Mutations in a minibinder designed against NIF3

The binder covered a surface of NGG1p interacting factor NIF3, from Bdellovibrionota, formed by two helices and nearby loops, where nonpolar side chains lay among charged ones. All structures and binding effects described here came from computation rather than experiment.

Target sequence: MKKIVFFVPIDHSEAVKEAVFKAGAGKIGHYDQCCFETLGTGQFRPLEGSSAFLGLVGEVEKVEEMRVEMVCENNLIGSVIDALKIAHPYETPAYEVYSLEEY

Starting minibinder, 90 residues: GEERLSEEEIERKLAEIMERLAEILRENGIDPEAIEELLEEFREVFKNNPNFANVVIAGAFASYRETFSPEDREKIFALMREFKKLVRLR

The binder's third and fourth helices faced the target. Each step mutated the reference, meaning the best design up to that point, and was compared with it.

The first step put phenylalanine in place of Leu25 and asparagine in place of Arg81, and the variant outperformed the starting design in silico. On the fourth helix, arginine had only grazed target Glu91, whereas the shorter asparagine rested against it. Position 25, in the first helix, stayed clear of the interface. Both mutations were kept.

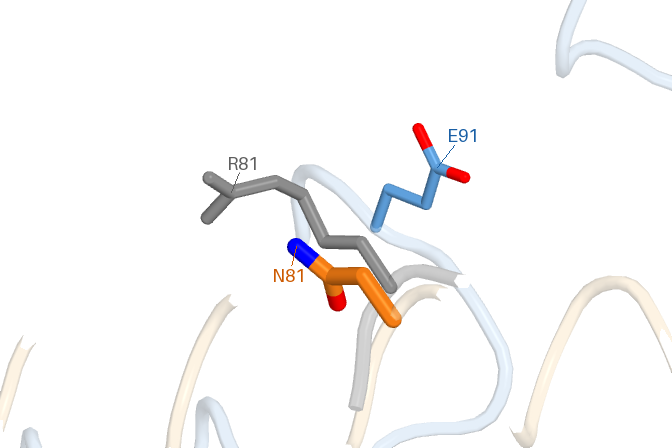
Asparagine in place of Arg81 beside target Glu91, with the old side chain gray, the new one orange and target residues blue. Only one of the repeated predictions is pictured each time, with dashes for its possible hydrogen bonds; a bond that most other predictions lack is treated as absent in the text.

Leucine in place of Ala34, lysine in place of Asn51 and threonine in place of Asn54 were together predicted to stabilize the complex. On the third helix, Lys51 traded a hydrogen bond to the backbone of target Asp11 for a salt bridge with its carboxylate, a plausible source of the gain. Thr54 stayed against target Ala87 but lacked asparagine's hydrogen bond to the target Ile86 backbone. Leu34 made no lasting contact. This variant became the reference.

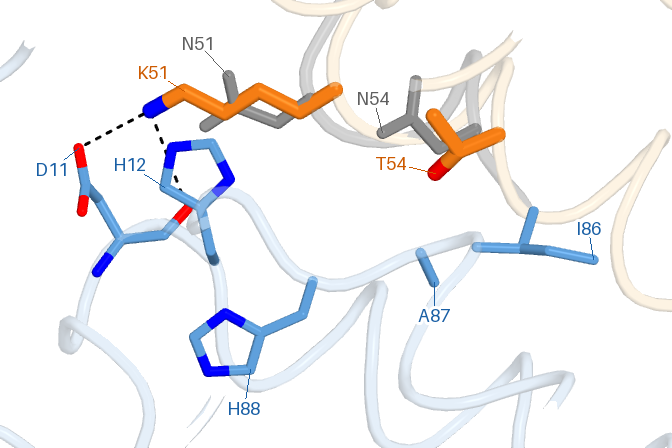
Lysine in place of Asn51 and threonine in place of Asn54, with target Asp11, His12, Ile86 and Ala87.

With methionine in place of Phe61, leucine in place of Arg65 and lysine in place of Asn81, the design underperformed in silico. Positions 61 and 65, on the third helix, both lost target Asp82, and leucine also left target Gly78. New salt bridges, from Lys81 to target Glu91 and from binder Arg73 to Asp82, apparently did not compensate. The reference stood.

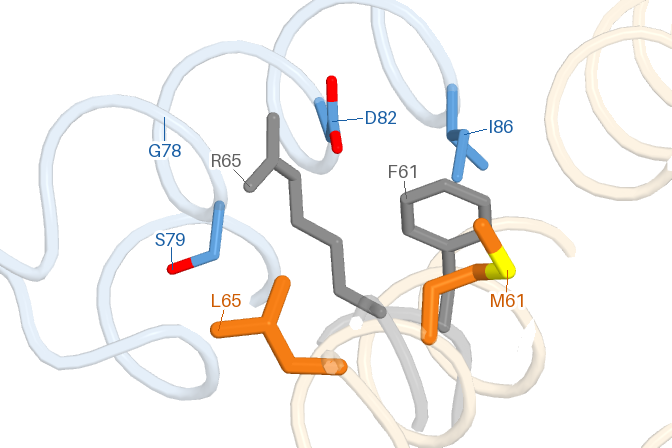
Methionine in place of Phe61 and leucine in place of Arg65, with target Gly78, Ser79, Asp82 and Ile86.

Glycine in place of Phe52, glutamine in place of Val55 and tyrosine in place of Lys84 were predicted to destabilize the complex severely, and were discarded. No reliable binding arrangement emerged. Phe52 and Val55 had covered the target helix around Ala15 and Glu18, while Lys84 had hydrogen-bonded to the backbone of target Lys85, Ile86 and His88. Both ends of the site were disturbed at once.

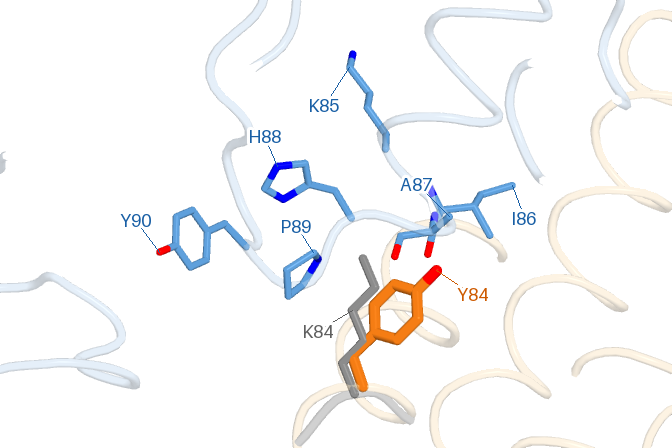
Tyrosine in place of Lys84, overlaid on the reference pose, with target Lys85 through Tyr90.

A variant with arginine in place of Phe52, isoleucine in place of Val55 and tyrosine in place of Phe77 underperformed greatly in silico and was dropped. Arg52 paired with target Glu18 but gave up the ring's packing on target Glu14 and Ala15, and Ile55 lost target Ala19. Tyr77, on the fourth helix, gained a hydrogen bond to target Asp82. New polar bonds seemed a poor exchange for nonpolar fit.

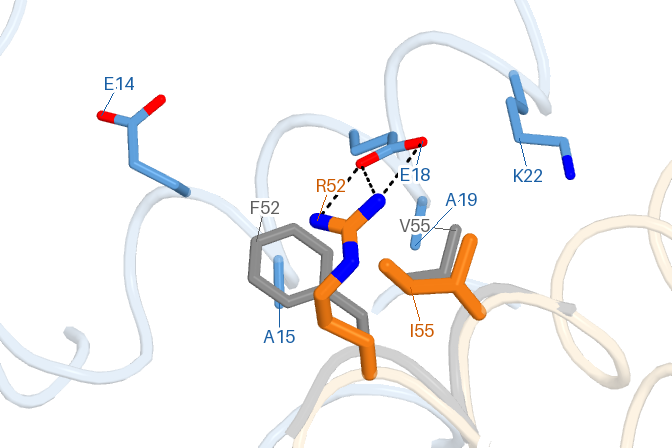
Arginine in place of Phe52 and isoleucine in place of Val55, with target Glu14, Ala15, Glu18, Ala19 and Lys22.

Tryptophan in place of Ile57, valine in place of Phe61 and tyrosine in place of Arg65 left predicted stability about level, so the reference remained. Trp57 only brushed target Ile86, which isoleucine had lain against, and Val61 kept Ile86 but lost target Asp82. Tyr65 spanned target Gly78, Ser79 and Asp82 as arginine had, while binder Arg73 took over the salt bridge. That preserved coverage may have cushioned the losses.

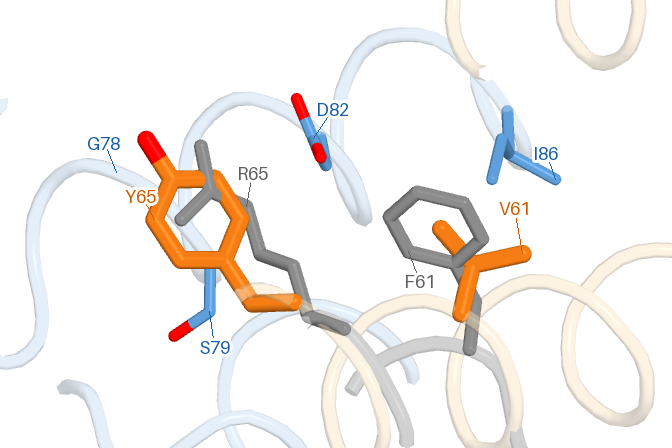
Valine in place of Phe61 and tyrosine in place of Arg65, with target Gly78, Ser79, Asp82 and Ile86.

Next, serine in place of Lys51 and valine in place of Met80 were predicted to destabilize the complex. Serine lost the salt bridge to target Asp11 and scarcely reached target His12. Val80, on the fourth helix, still met target Ile86, but binder Thr54 slipped off target Ala87. Neither mutation was retained.

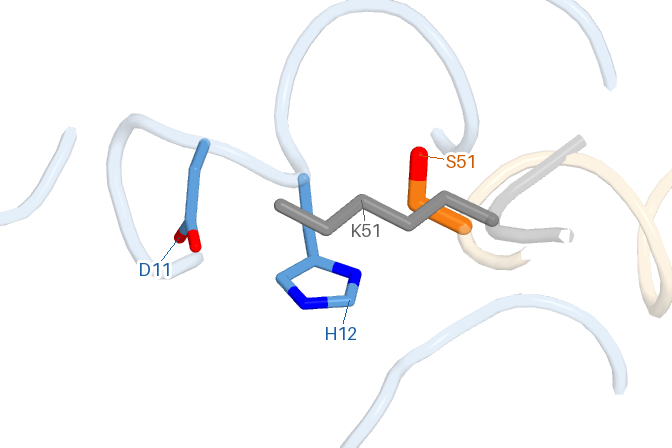
Serine in place of Lys51, with target Asp11 and His12.

The reference also outperformed, in silico, a variant carrying glutamine in place of Phe61, valine in place of Arg65 and glutamine in place of Arg88. Gln61 kept the ring's partners and hydrogen-bonded to target Asp82, and Gln88, on the fourth helix, stayed on target Phe53. Val65 reached only target Ser79. Binder Arg73 again bridged to Asp82, suggesting that the lost coverage mattered more than the charge pair.

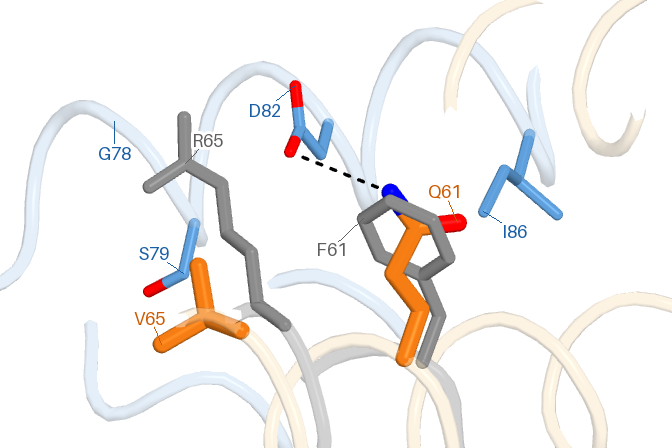
Glutamine in place of Phe61 and valine in place of Arg65, with target Gly78, Ser79, Asp82 and Ile86.

Aspartate in place of Ala58, glycine in place of Ala62 and serine in place of Asn81 brought a large predicted destabilization and were rejected. The binder could not be placed with confidence. The two alanines, on the third helix, had sat against target Ala83, Ile86 and Ala23. Burying a carboxylate there would probably be costly, and glycine tends to weaken helices.

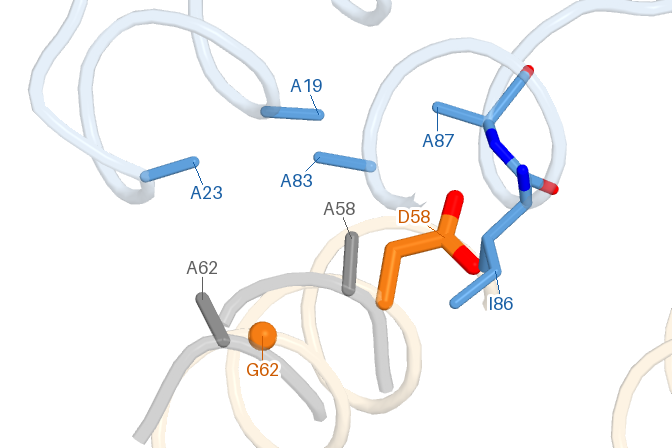
Aspartate in place of Ala58 and glycine in place of Ala62, overlaid on the reference pose, with target Ala23, Ala83 and Ile86.

Tyrosine in place of Phe52, together with tyrosine in place of Asn81, underperformed in silico and was not adopted. Tyr52 still covered target Glu14, Ala15 and Glu18, and Tyr81 still met target Glu91. Binder Lys84 lost its packing against target Pro89, but otherwise the contacts offered little explanation.

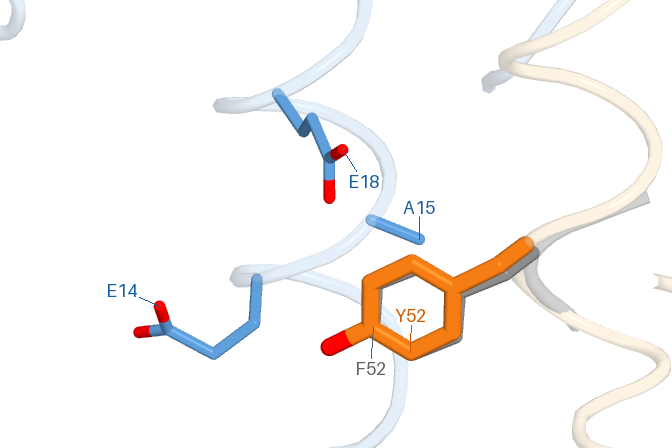
Tyrosine in place of Phe52, with target Glu14, Ala15 and Glu18.

Predicted stability was essentially unchanged with aspartate in place of Lys51, tyrosine in place of Phe52 and valine in place of Arg88, and the reference was retained. Asp51 lost target Asp11 but hydrogen-bonded to target His12, so one polar link may have substituted for another. Tyr52 kept the ring's contacts, and Val88 stayed on target Phe53.

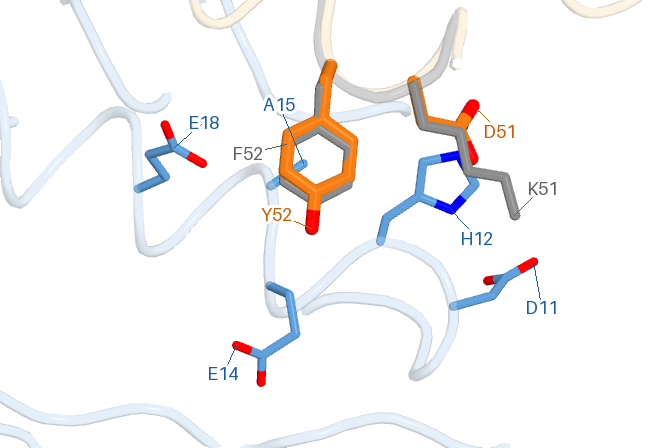
Aspartate in place of Lys51 and tyrosine in place of Phe52, with target Asp11, His12, Glu14, Ala15 and Glu18.

Arginine in place of Ala58, arginine in place of Phe61 and leucine in place of Arg65 underperformed by a wide margin in silico and were set aside. The model gave no dependable pose. Long, charged side chains had replaced nonpolar ones against target Ala83 and Ile86, probably crowding a close fit.

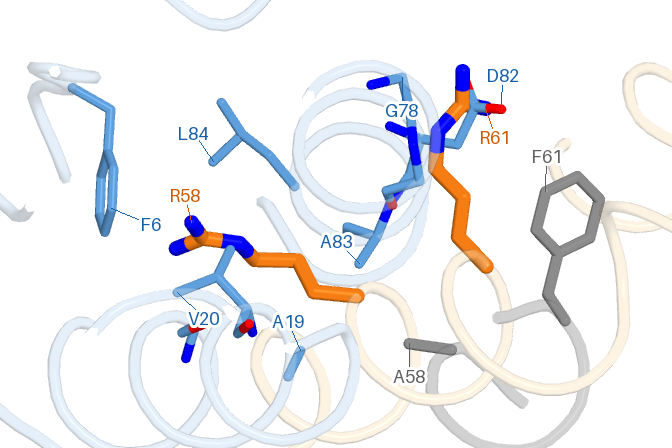
Arginines in place of Ala58 and Phe61, overlaid on the reference pose, with target residues including Ala19, Asp82 and Ala83.

For arginine in place of Phe52 with tryptophan in place of Ala58, the prediction was a sharply destabilized complex, and the pair was discarded. The binder's placement was again uncertain. Tryptophan is nonpolar but was probably too large for the space beside target Ala83, although Arg52 had also appeared in a poor variant without it.

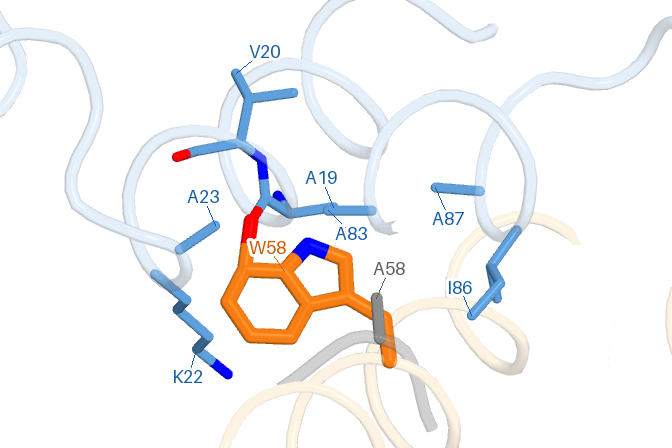
Tryptophan in place of Ala58, with target Ala19, Ala23, Ala83 and Ile86.

Aspartate in place of Gly59, valine in place of Lys84 and tryptophan in place of Arg88 greatly underperformed the reference in silico and were not kept. Asp59, on the third helix, moved onto target Lys22, and Trp88 added target His12 and Leu54 to its Phe53 contact. Valine, however, lacked the amine with which Lys84 had bonded to the target backbone, a loss that probably outweighed the added surface.

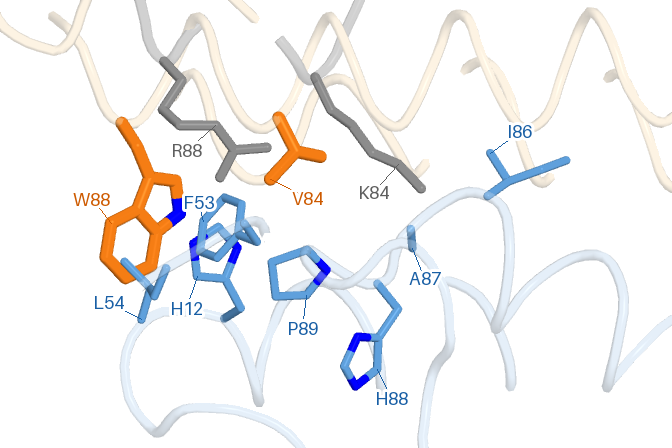
Valine in place of Lys84 and tryptophan in place of Arg88, with target His12, Phe53, Leu54, His88 and Pro89.

A step with lysine in place of Ile57, asparagine in place of Phe61 and isoleucine in place of Ala62 was predicted to destabilize the complex strongly, leaving the reference unchanged. No trustworthy arrangement was found. Polar groups had replaced part of the nonpolar cover over target Ile86, and isoleucine may have been too bulky beside target Ala23.

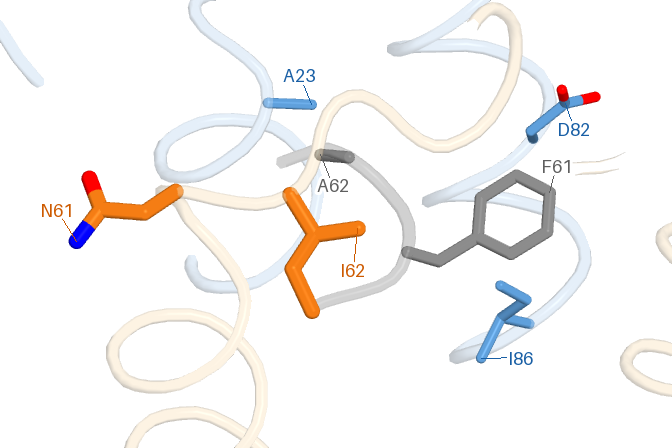
Asparagine in place of Phe61 and isoleucine in place of Ala62, overlaid on the reference pose, with target Ala23, Asp82 and Ile86.

Lysine in place of Asn49, alanine in place of Lys85 and arginine in place of Val87 were predicted to stabilize the complex, and all were carried forward. None of the original residues had held the target in the reference, and only Arg87, on the fourth helix, now skimmed target His12 and Pro89. Binder Thr54 gained a hydrogen bond to the target Ala87 backbone, hinting at an indirect improvement in seating.

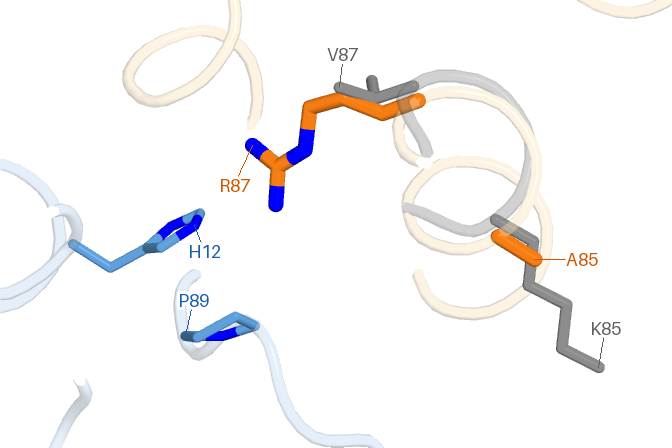
Alanine in place of Lys85 and arginine in place of Val87, with target His12 and Pro89.

With threonine in place of Val45, phenylalanine in place of Ala60 and glutamate in place of Ser63, the design outperformed the new reference in silico and replaced it. These positions, in the second and third helices, had no persistent target contact before or after, so the interface did not explain the gain.

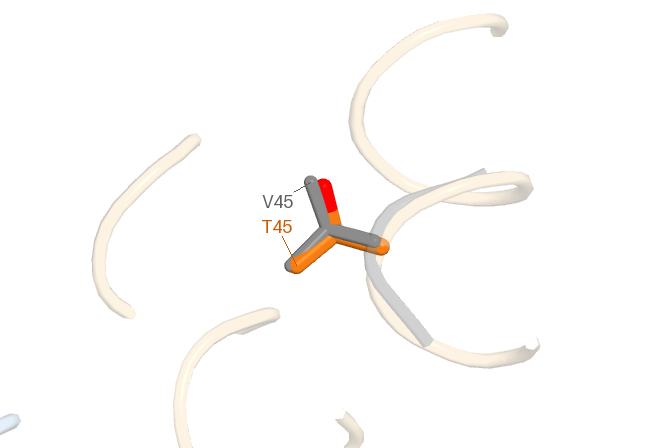
Threonine in place of Val45, with no target residue near enough to be drawn.

That design, combining the mutations of steps 1, 2, 16 and 17, was the best overall. It far outperformed the start in silico, and its interface was confidently predicted.

Final sequence: GEERLSEEEIERKLAEIMERLAEIFRENGIDPELIEELLEEFRETFKNKPKFATVVIAGFFAEYRETFSPEDREKIFALMNEFKALRRLR

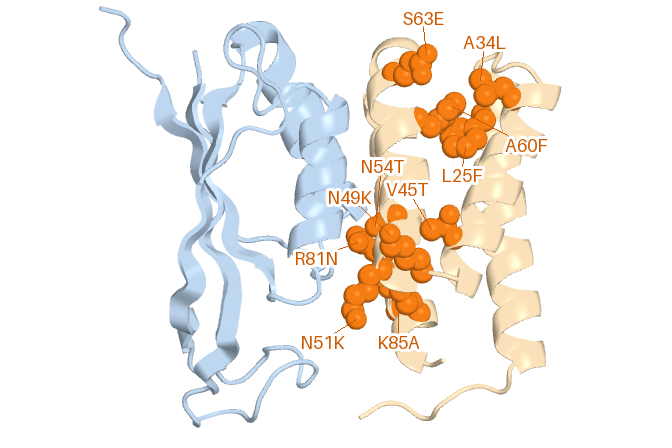
The final complex, with the target pale blue, the binder pale orange and side chains differing from the start as orange spheres.

Because mutations came in groups, preferences at single positions remained inferences. The predictions favored a close, nonpolar center: binder Phe52 and Val55 over target Ala15 and Glu18, small Ala58 and Ala62 against target Ala83 and Ala23, and Ile57, Phe61, Phe77 and Met80 around target Ile86. At the rim, they favored binder Lys84 bonding to the target backbone, Thr54 on target Ala87 and Asn81 beside target Glu91. Position 65 suited a side chain long enough to span target Gly78, Ser79 and Asp82, such as arginine or tyrosine. Position 51 suited one able to bond with target Asp11 or His12, while position 88 appeared to tolerate arginine or valine against target Phe53.

The predictions argued against charge or bulk at binder position 58, replacing the ring at 52 or the lysine at 84, and giving up central packing for extra salt bridges.